A nanobody against a Candidatus Frackibacter signal transducing protein

The surface covered by the nanobody was mostly helical. On the target, a signal transducing protein from an unclassified Candidatus Frackibacter, two helices, a strand and a loop presented hydrophobic side chains mixed with polar and charged ones. All structures here were computed, and every binding outcome was a prediction from a modeled interface, not a measurement.

The target sequence, possibly one domain of the protein: MSNNNKSGGYVPIYFTQDEYDAKIVKSCLEAGGFKARIHLDARVGYGIIIDPLDNIKVLVPVNEAEAAVEFLTESELEVD

The starting nanobody: QVQLVESGGGSVQPGGSLRLSCVVSGYRGGIKFMGWFRQVPGKGLEWVSGIISATGSAYYADSVKGRFTISQDNAKNTVYLQMNSLKPEDTAMYYCAALLVDRETLEIYVYWGKGTQVTVSS

Predicted structure:
């Protein structure tokens, strides 16, 4: 379950521990015409650790999410 | 193992040109997206250009539009960055990155090259 209680109309579709990986995924989504945001979870003041898999997220609007995931997972070149 | 190998970096004077290449090996699927990023020591990584492999649609950061051209040779799993009208501020380590999709799990994998240095100075 993703932690998106503060995202307001955006949902995560890609998770990483590497901010640079997130940047290339965001670039790919924007090239496909999707709005994309990167969210880096801030360290909380209590030392509470958010799920490590939620460290860095690439988010899209909820109404674009299904199409965005479909776009990202179309992996083949046209000829094959 | 998937590898990305950049080449074509070097030193040129302002106004000069260089052509970078990035070859992806060790992977026999389709590449979804390839991009170029650059980094000046002590600064964050800056996106430069990217291309959607299936359509050939190319994208550029505002700072390089009109000067840089990305292109691909899908038969060789190679992407090129033609850099014209180079300026001292283009000096950086240039990295290519590839976004691949696992056909079975539909998971996205990102691979990075080791970088190639571009230096623009008098």
């Amino acid at each position: 379950m993703s932690n998106n209680n503060k995202s307001g109309g955006y949902v995560p579709i890609y998770f990483t521990q590497d901010e640079y990986d997130a940047k290339i995924v965001k670039s790919c989504l924007e090239a496909g015409g999707f709005k994309a945001r990167i969210h880096l979870d801030a360290r909380v003041g209590y030392g509470i650790i958010i799920d490590p898999l939620d460290n860095i997220k690439v988010l899209v609007p909820v109404n674009e999410a299904e199409a965005a995931v479909e776009f990202l997972t179309e992996s083949e070149l046209e000829v094959d | 193992q998937v590898q990305l190998v950049e080449s074509g970096g070097g030193s040129v004077q302002p106004g000069g040109s260089l052509r970078l290449s990035c070859v992806v090996s060790g992977y026999r699927g389709g590449i979804k997206f390839m991009g170029w990023f650059r980094q000046v020591p002590g600064k964050g990584l800056e996106w430069v250009s990217g291309i959607i492999s299936a359509t050939g649609s190319a994208y550029y950061a505002d700072s390089v539009k009109g000067r840089f051209t990305i292109s691909q040779d899908n038969a060789k799993n190679t992407v090129y960055l033609q850099m014209n009208s180079l300026k001292p501020e283009d000096t950086a380590m240039y990295y290519c990155a590839a976004l691949l999709v696992d056909r079975e799990t539909l998971e996205i994998y990102v691979y990075w090259g080791k970088g190639t240095q571009v230096t623009v100075s008098s």

Residues were numbered sequentially along each chain, not by an antibody scheme. The nanobody's CDR loops and several framework residues gathered around the target helix bearing Y20, I24, C28 and A31, while CDR1 and CDR3 also reached target F71, L72 and T73. Each variant was made from the best design so far, the incumbent, and compared with it.

In simulations of the complex, the L99R variant was predicted to bind less favorably than the incumbent. Binder L99, in CDR3, had rested against target V25 and C28, and the variant could not be placed reliably. A long, charged side chain probably suited this nonpolar patch poorly.

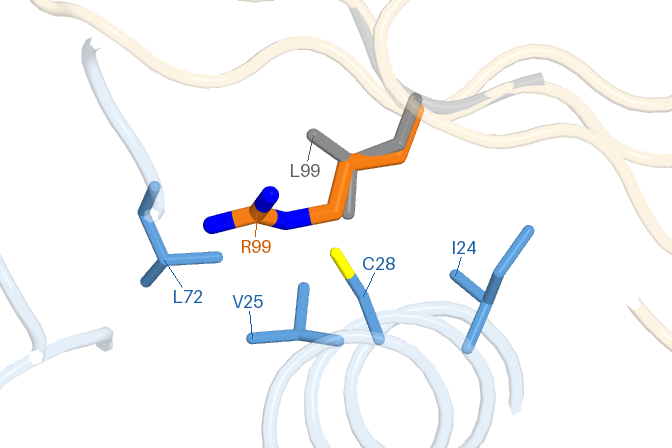
L99R laid onto the earlier pose, with the old side chain gray, the new one orange, and target I24, V25, C28 and L72 blue. Only one of the repeated predictions is pictured each time, with dashes for its possible hydrogen bonds; a bond that most other predictions lack is treated as absent in the text.

For F33K+L106H, the predicted outcome was a loss of affinity. F33 in CDR1 had covered target I24, S27 and C28, and L106 in CDR3 had leaned on target T73. No dependable pose emerged. Trading an aromatic ring for a charge was a plausible cause, but the two mutations were not tested apart.

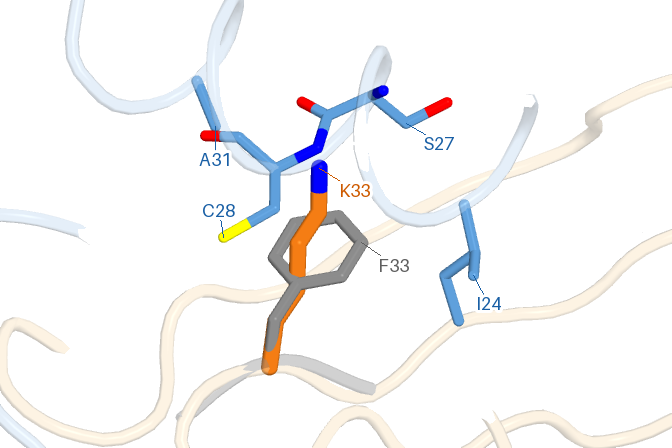
F33K laid onto the earlier pose, with target I24, S27, C28 and A31.

In our computational screen, G30D+R103E was predicted to weaken binding. G30 in CDR1 had only grazed target S75 and L77, and R103 in CDR3 had grazed S75. The variant's placement was uncertain. Both mutations made the binder more negative near a target stretch carrying E74, E76 and E78, so repulsion may have contributed.

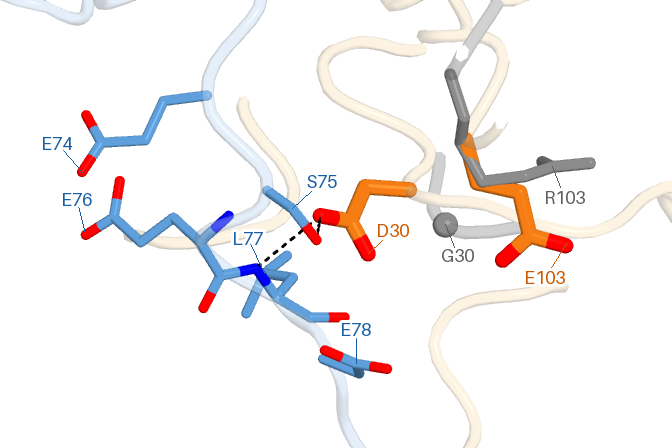
G30D+R103E with target E74, S75, E76, L77 and E78.

In simulation, the L99Y variant was predicted to bind less favorably than the incumbent. Leucine's packing against target V25 and C28 gave way to a complex with no trustworthy arrangement. Tyrosine carried no charge, which suggested that size or shape also mattered here.

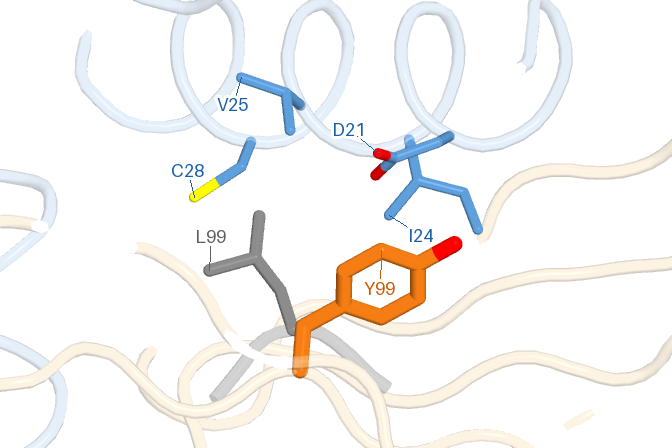
L99Y with target D21, I24, V25 and C28.

For R103G+L106G, the prediction was essentially no change in affinity, and the incumbent stayed. Binder position 103 still brushed target S75, while packing between position 106 and target T73 dwindled to a light touch. Apparently neither original CDR3 side chain contributed much.

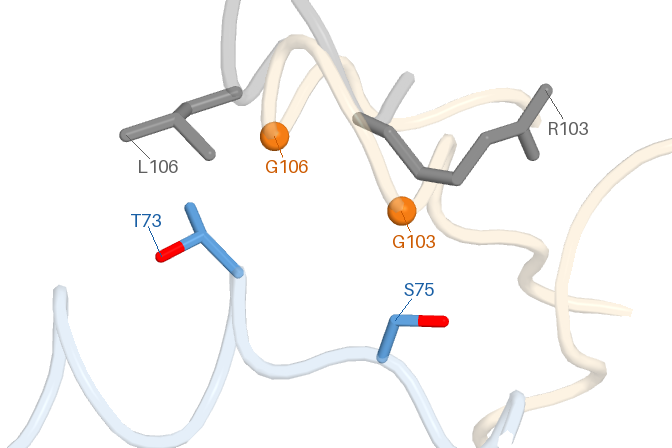
R103G+L106G with target T73 and S75.

The screen predicted that L99F would weaken binding. The variant had no reliable pose to compare with leucine's contacts on target V25 and C28. Since phenylalanine lacked tyrosine's hydroxyl and still lost, the rigid ring itself probably fitted badly. Being hydrophobic was not enough.

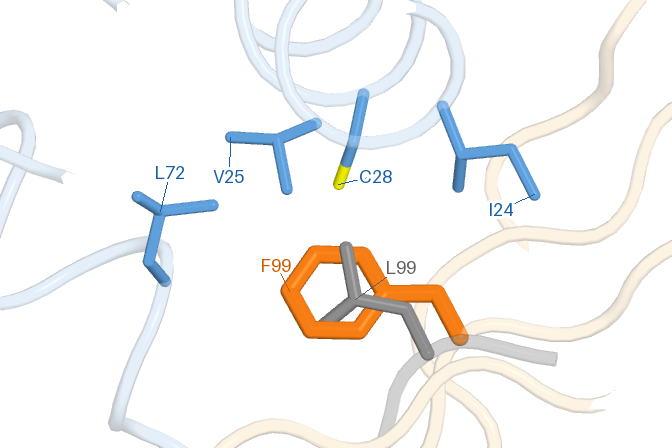
L99F with target I24, V25, C28 and L72.

In simulations, the I31L variant was predicted to bind about as favorably as the incumbent and was not kept. This CDR1 residue exchanged a glancing contact with target L77 for one with E76, consistent with a peripheral position indifferent to the choice between two similar side chains.

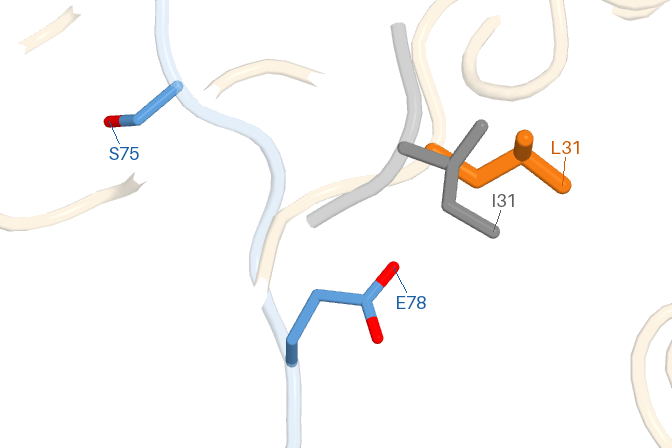
I31L with target S75 and E78.

The predicted result of K32I was a loss of affinity. K32 in CDR1 had lain against target C28, F71 and L72 and hydrogen-bonded to the F71 backbone. The variant could not be positioned with confidence. Lysine seemed to do two jobs, packing with its carbon chain and bonding with its amine, and isoleucine had neither the reach nor the donor.

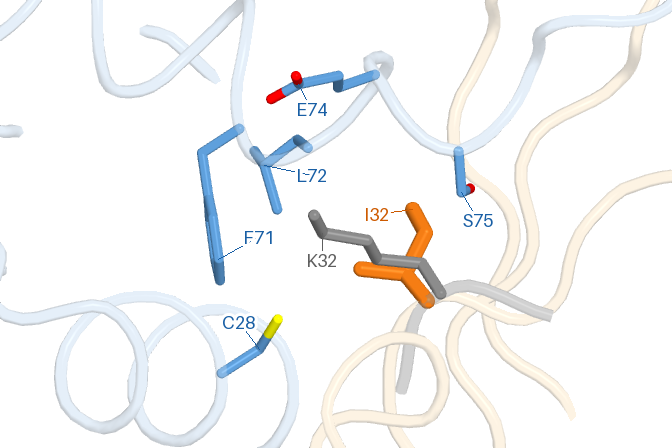
K32I with target C28, F71, L72, E74 and S75.

In the screen, V110L was predicted to strengthen binding, and it became the incumbent. Valine at this CDR3 position had contacted target D21 and I24; leucine kept both and reached V25. Its extra carbon probably filled space along the helix. Elsewhere, binder L45 gained packing on target K23, while binder L106 lost its packing on T73.

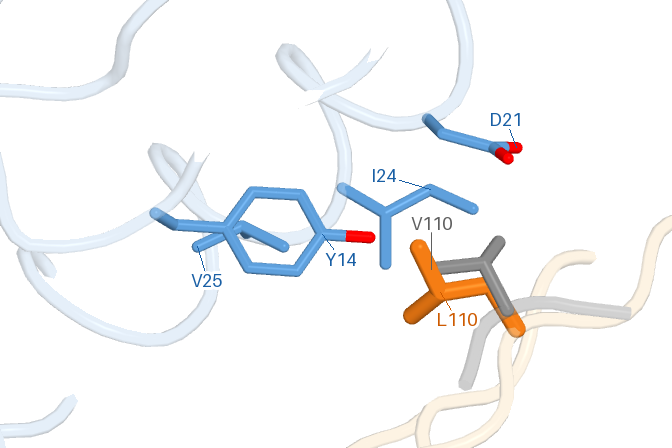
V110L with target Y14, D21, I24 and V25.

The I52P variant was predicted to bind far less favorably than the new incumbent. I52 in CDR2 had sat against target A31, and no credible pose was found after the change. Proline, with its constrained backbone and missing amide hydrogen, may have distorted the start of the loop as well as disturbing that contact.

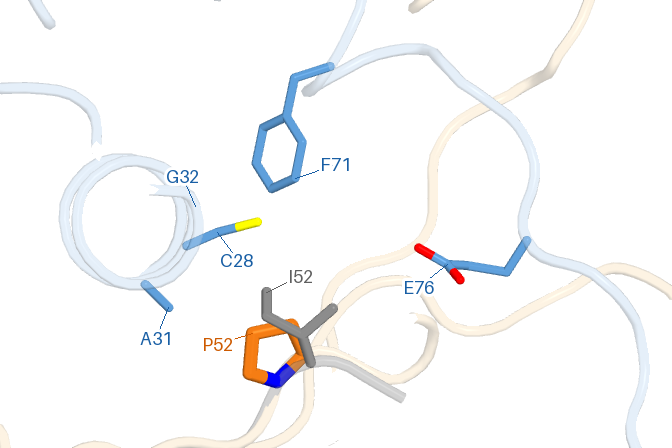
I52P laid onto the earlier pose, with target C28, A31, G32, F71 and E76.

For G30S, predicted affinity was about unchanged, so glycine stayed. The CDR1 serine skimmed target S75 as well as E76, which glycine had already brushed, and binder K32 lost its packing on target L72. A small, neutral side chain appeared to be tolerated without adding anything firm.

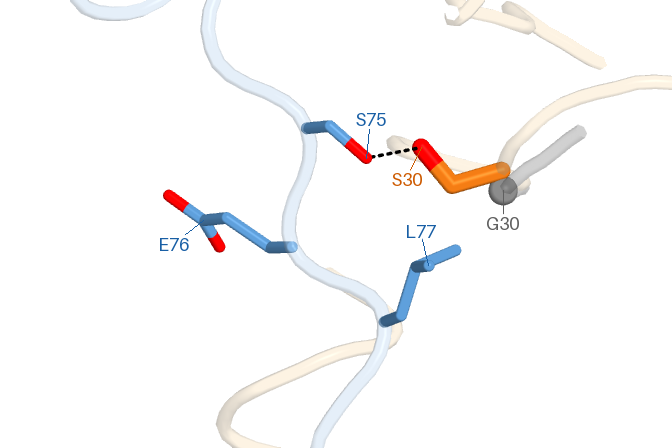
G30S with target S75, E76 and L77.

Screened again, now with V110L present, L99Y was predicted to weaken binding greatly. In this incumbent, binder L99 had nestled against target I24, V25 and C28, and the variant again lacked a dependable pose. Binder L110 shared I24 and V25, so there may have been even less room for a ring.

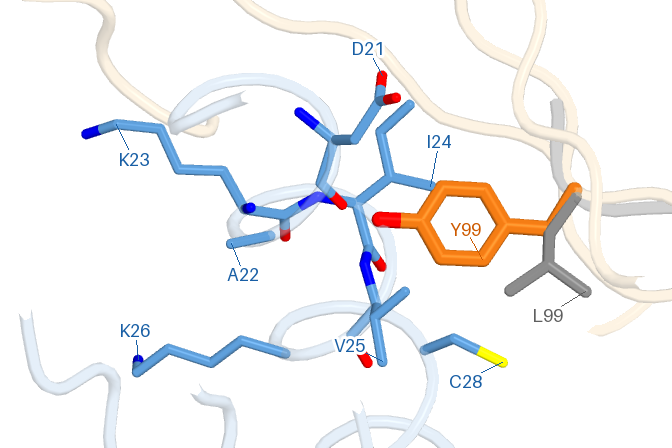
L99Y laid onto the earlier pose, with target D21, A22, K23, I24, V25, K26 and C28.

In simulations, the L106R variant was predicted to bind more favorably than the incumbent and replaced it. The CDR3 leucine had made only faint contact with target T73 and S75. Arginine formed a salt bridge with target E70 and both packed against and hydrogen-bonded to T73. Binder K32 also gained a hydrogen bond to the target E74 backbone, and binder Y59 gained packing on target E30. A position where leucine had seemed dispensable thus became useful, probably because arginine matched its polar, acidic surroundings.

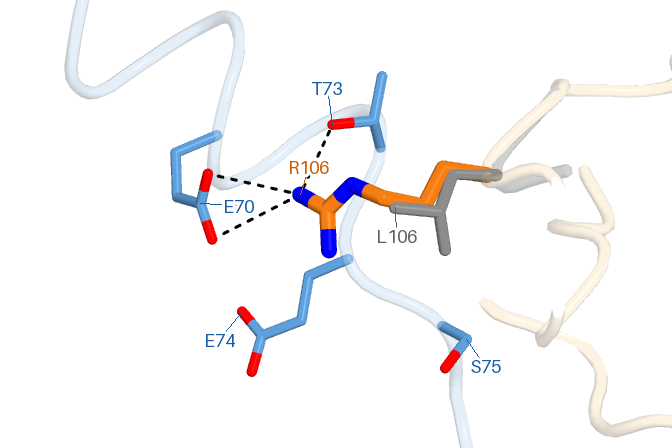
L106R with target E70, T73, E74 and S75.

For F33Y, the predicted outcome was a gain of affinity, and the mutation was carried forward. The CDR1 ring kept its contacts with target I24, S27, C28 and A31 and added a hydrogen bond to S27. Binder Y59 gained a hydrogen bond to the target A31 backbone and lost its packing on E30. The likely benefit was a hydroxyl that found a partner without sacrificing aromatic packing.

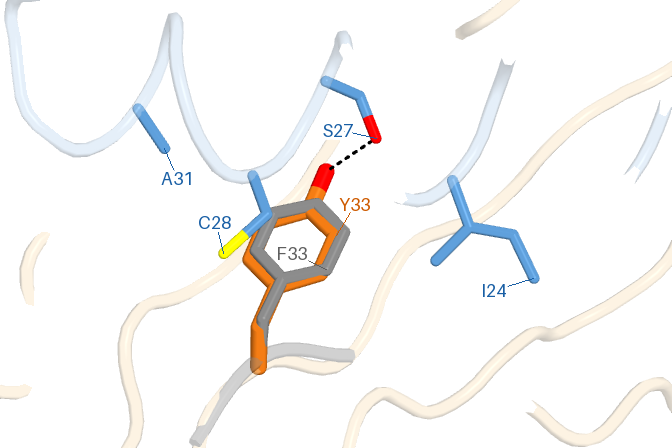
F33Y with target I24, S27, C28 and A31.

The screen predicted that E104D would leave binding about the same, and it was not adopted. Neither acid made a lasting target contact from this CDR3 position, so shortening the side chain presumably mattered little.

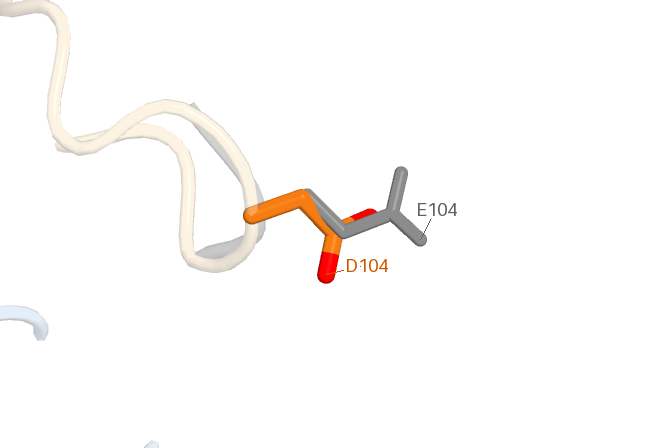
E104D, with no target residue near enough to be drawn.

In simulation, the G29F+G56S variant was predicted to bind more favorably, and it became the incumbent. Neither position 29 in CDR1 nor position 56 in CDR2 touched the target consistently, before or after. Elsewhere, binder I108 gained packing on target T73 and binder L110 on target Y14, while binder Y33 lost its packing on A31. Replacing flexible glycines may have shifted the loops, but the contacts did not explain the gain, and neither mutation could be credited alone.

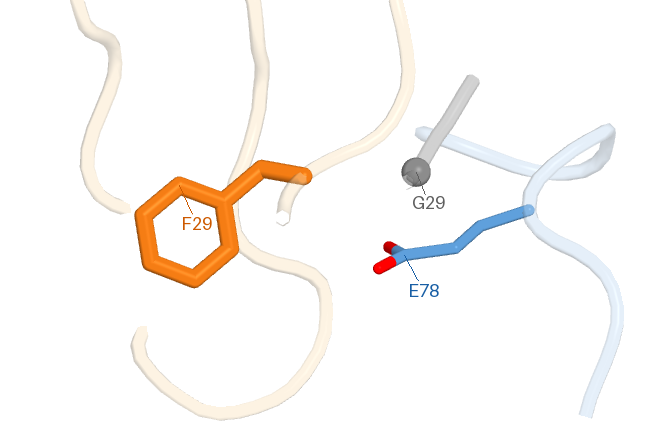
G29F, with the old binder laid onto the new pose, and target E78.

This last incumbent was the best design overall. It carried G29F+F33Y+G56S+L106R+V110L, had a confidently modeled interface, and was predicted to bind far better than the starting nanobody.

Its sequence: QVQLVESGGGSVQPGGSLRLSCVVSGYRFGIKYMGWFRQVPGKGLEWVSGIISATSSAYYADSVKGRFTISQDNAKNTVYLQMNSLKPEDTAMYYCAALLVDRETREIYLYWGKGTQVTVSS

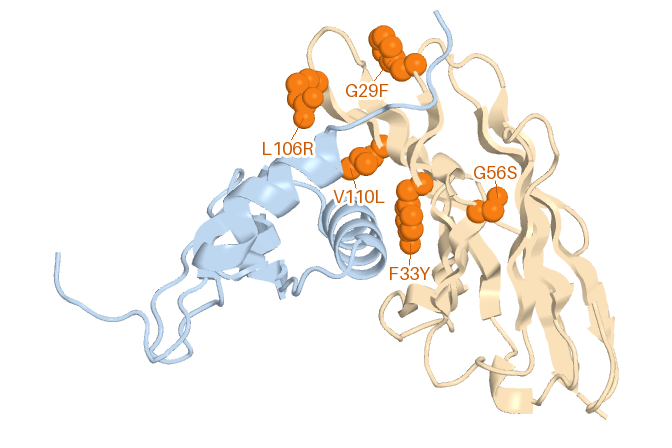
The whole final complex, with the target pale blue, the binder pale orange, and side chains that differ from the start as orange spheres.

The predictions favored a binder that fitted closely around target I24, V25 and C28. That meant leucine at binder positions 99 and 110, and tyrosine at 33 to pack on the helix while bonding to target S27. Toward the other helix they favored long, basic side chains: binder K32 for the target backbone at F71 and E74, and R106 for target E70 and T73. Binder I52 covered target A31. Binder F37, L45, W47, Y59, I108 and W112 also supported the modeled interface, although they were never varied, and F29 and S56 were favored as a pair for unclear reasons.

The predictions argued against arginine or an aromatic ring at binder position 99, isoleucine at 32 and proline at 52. Less certainly, because the mutations came in pairs, they disfavored lysine at 33 and added acids near the target's acidic loop. Small changes at peripheral binder positions 30, 31 and 104 made little predicted difference.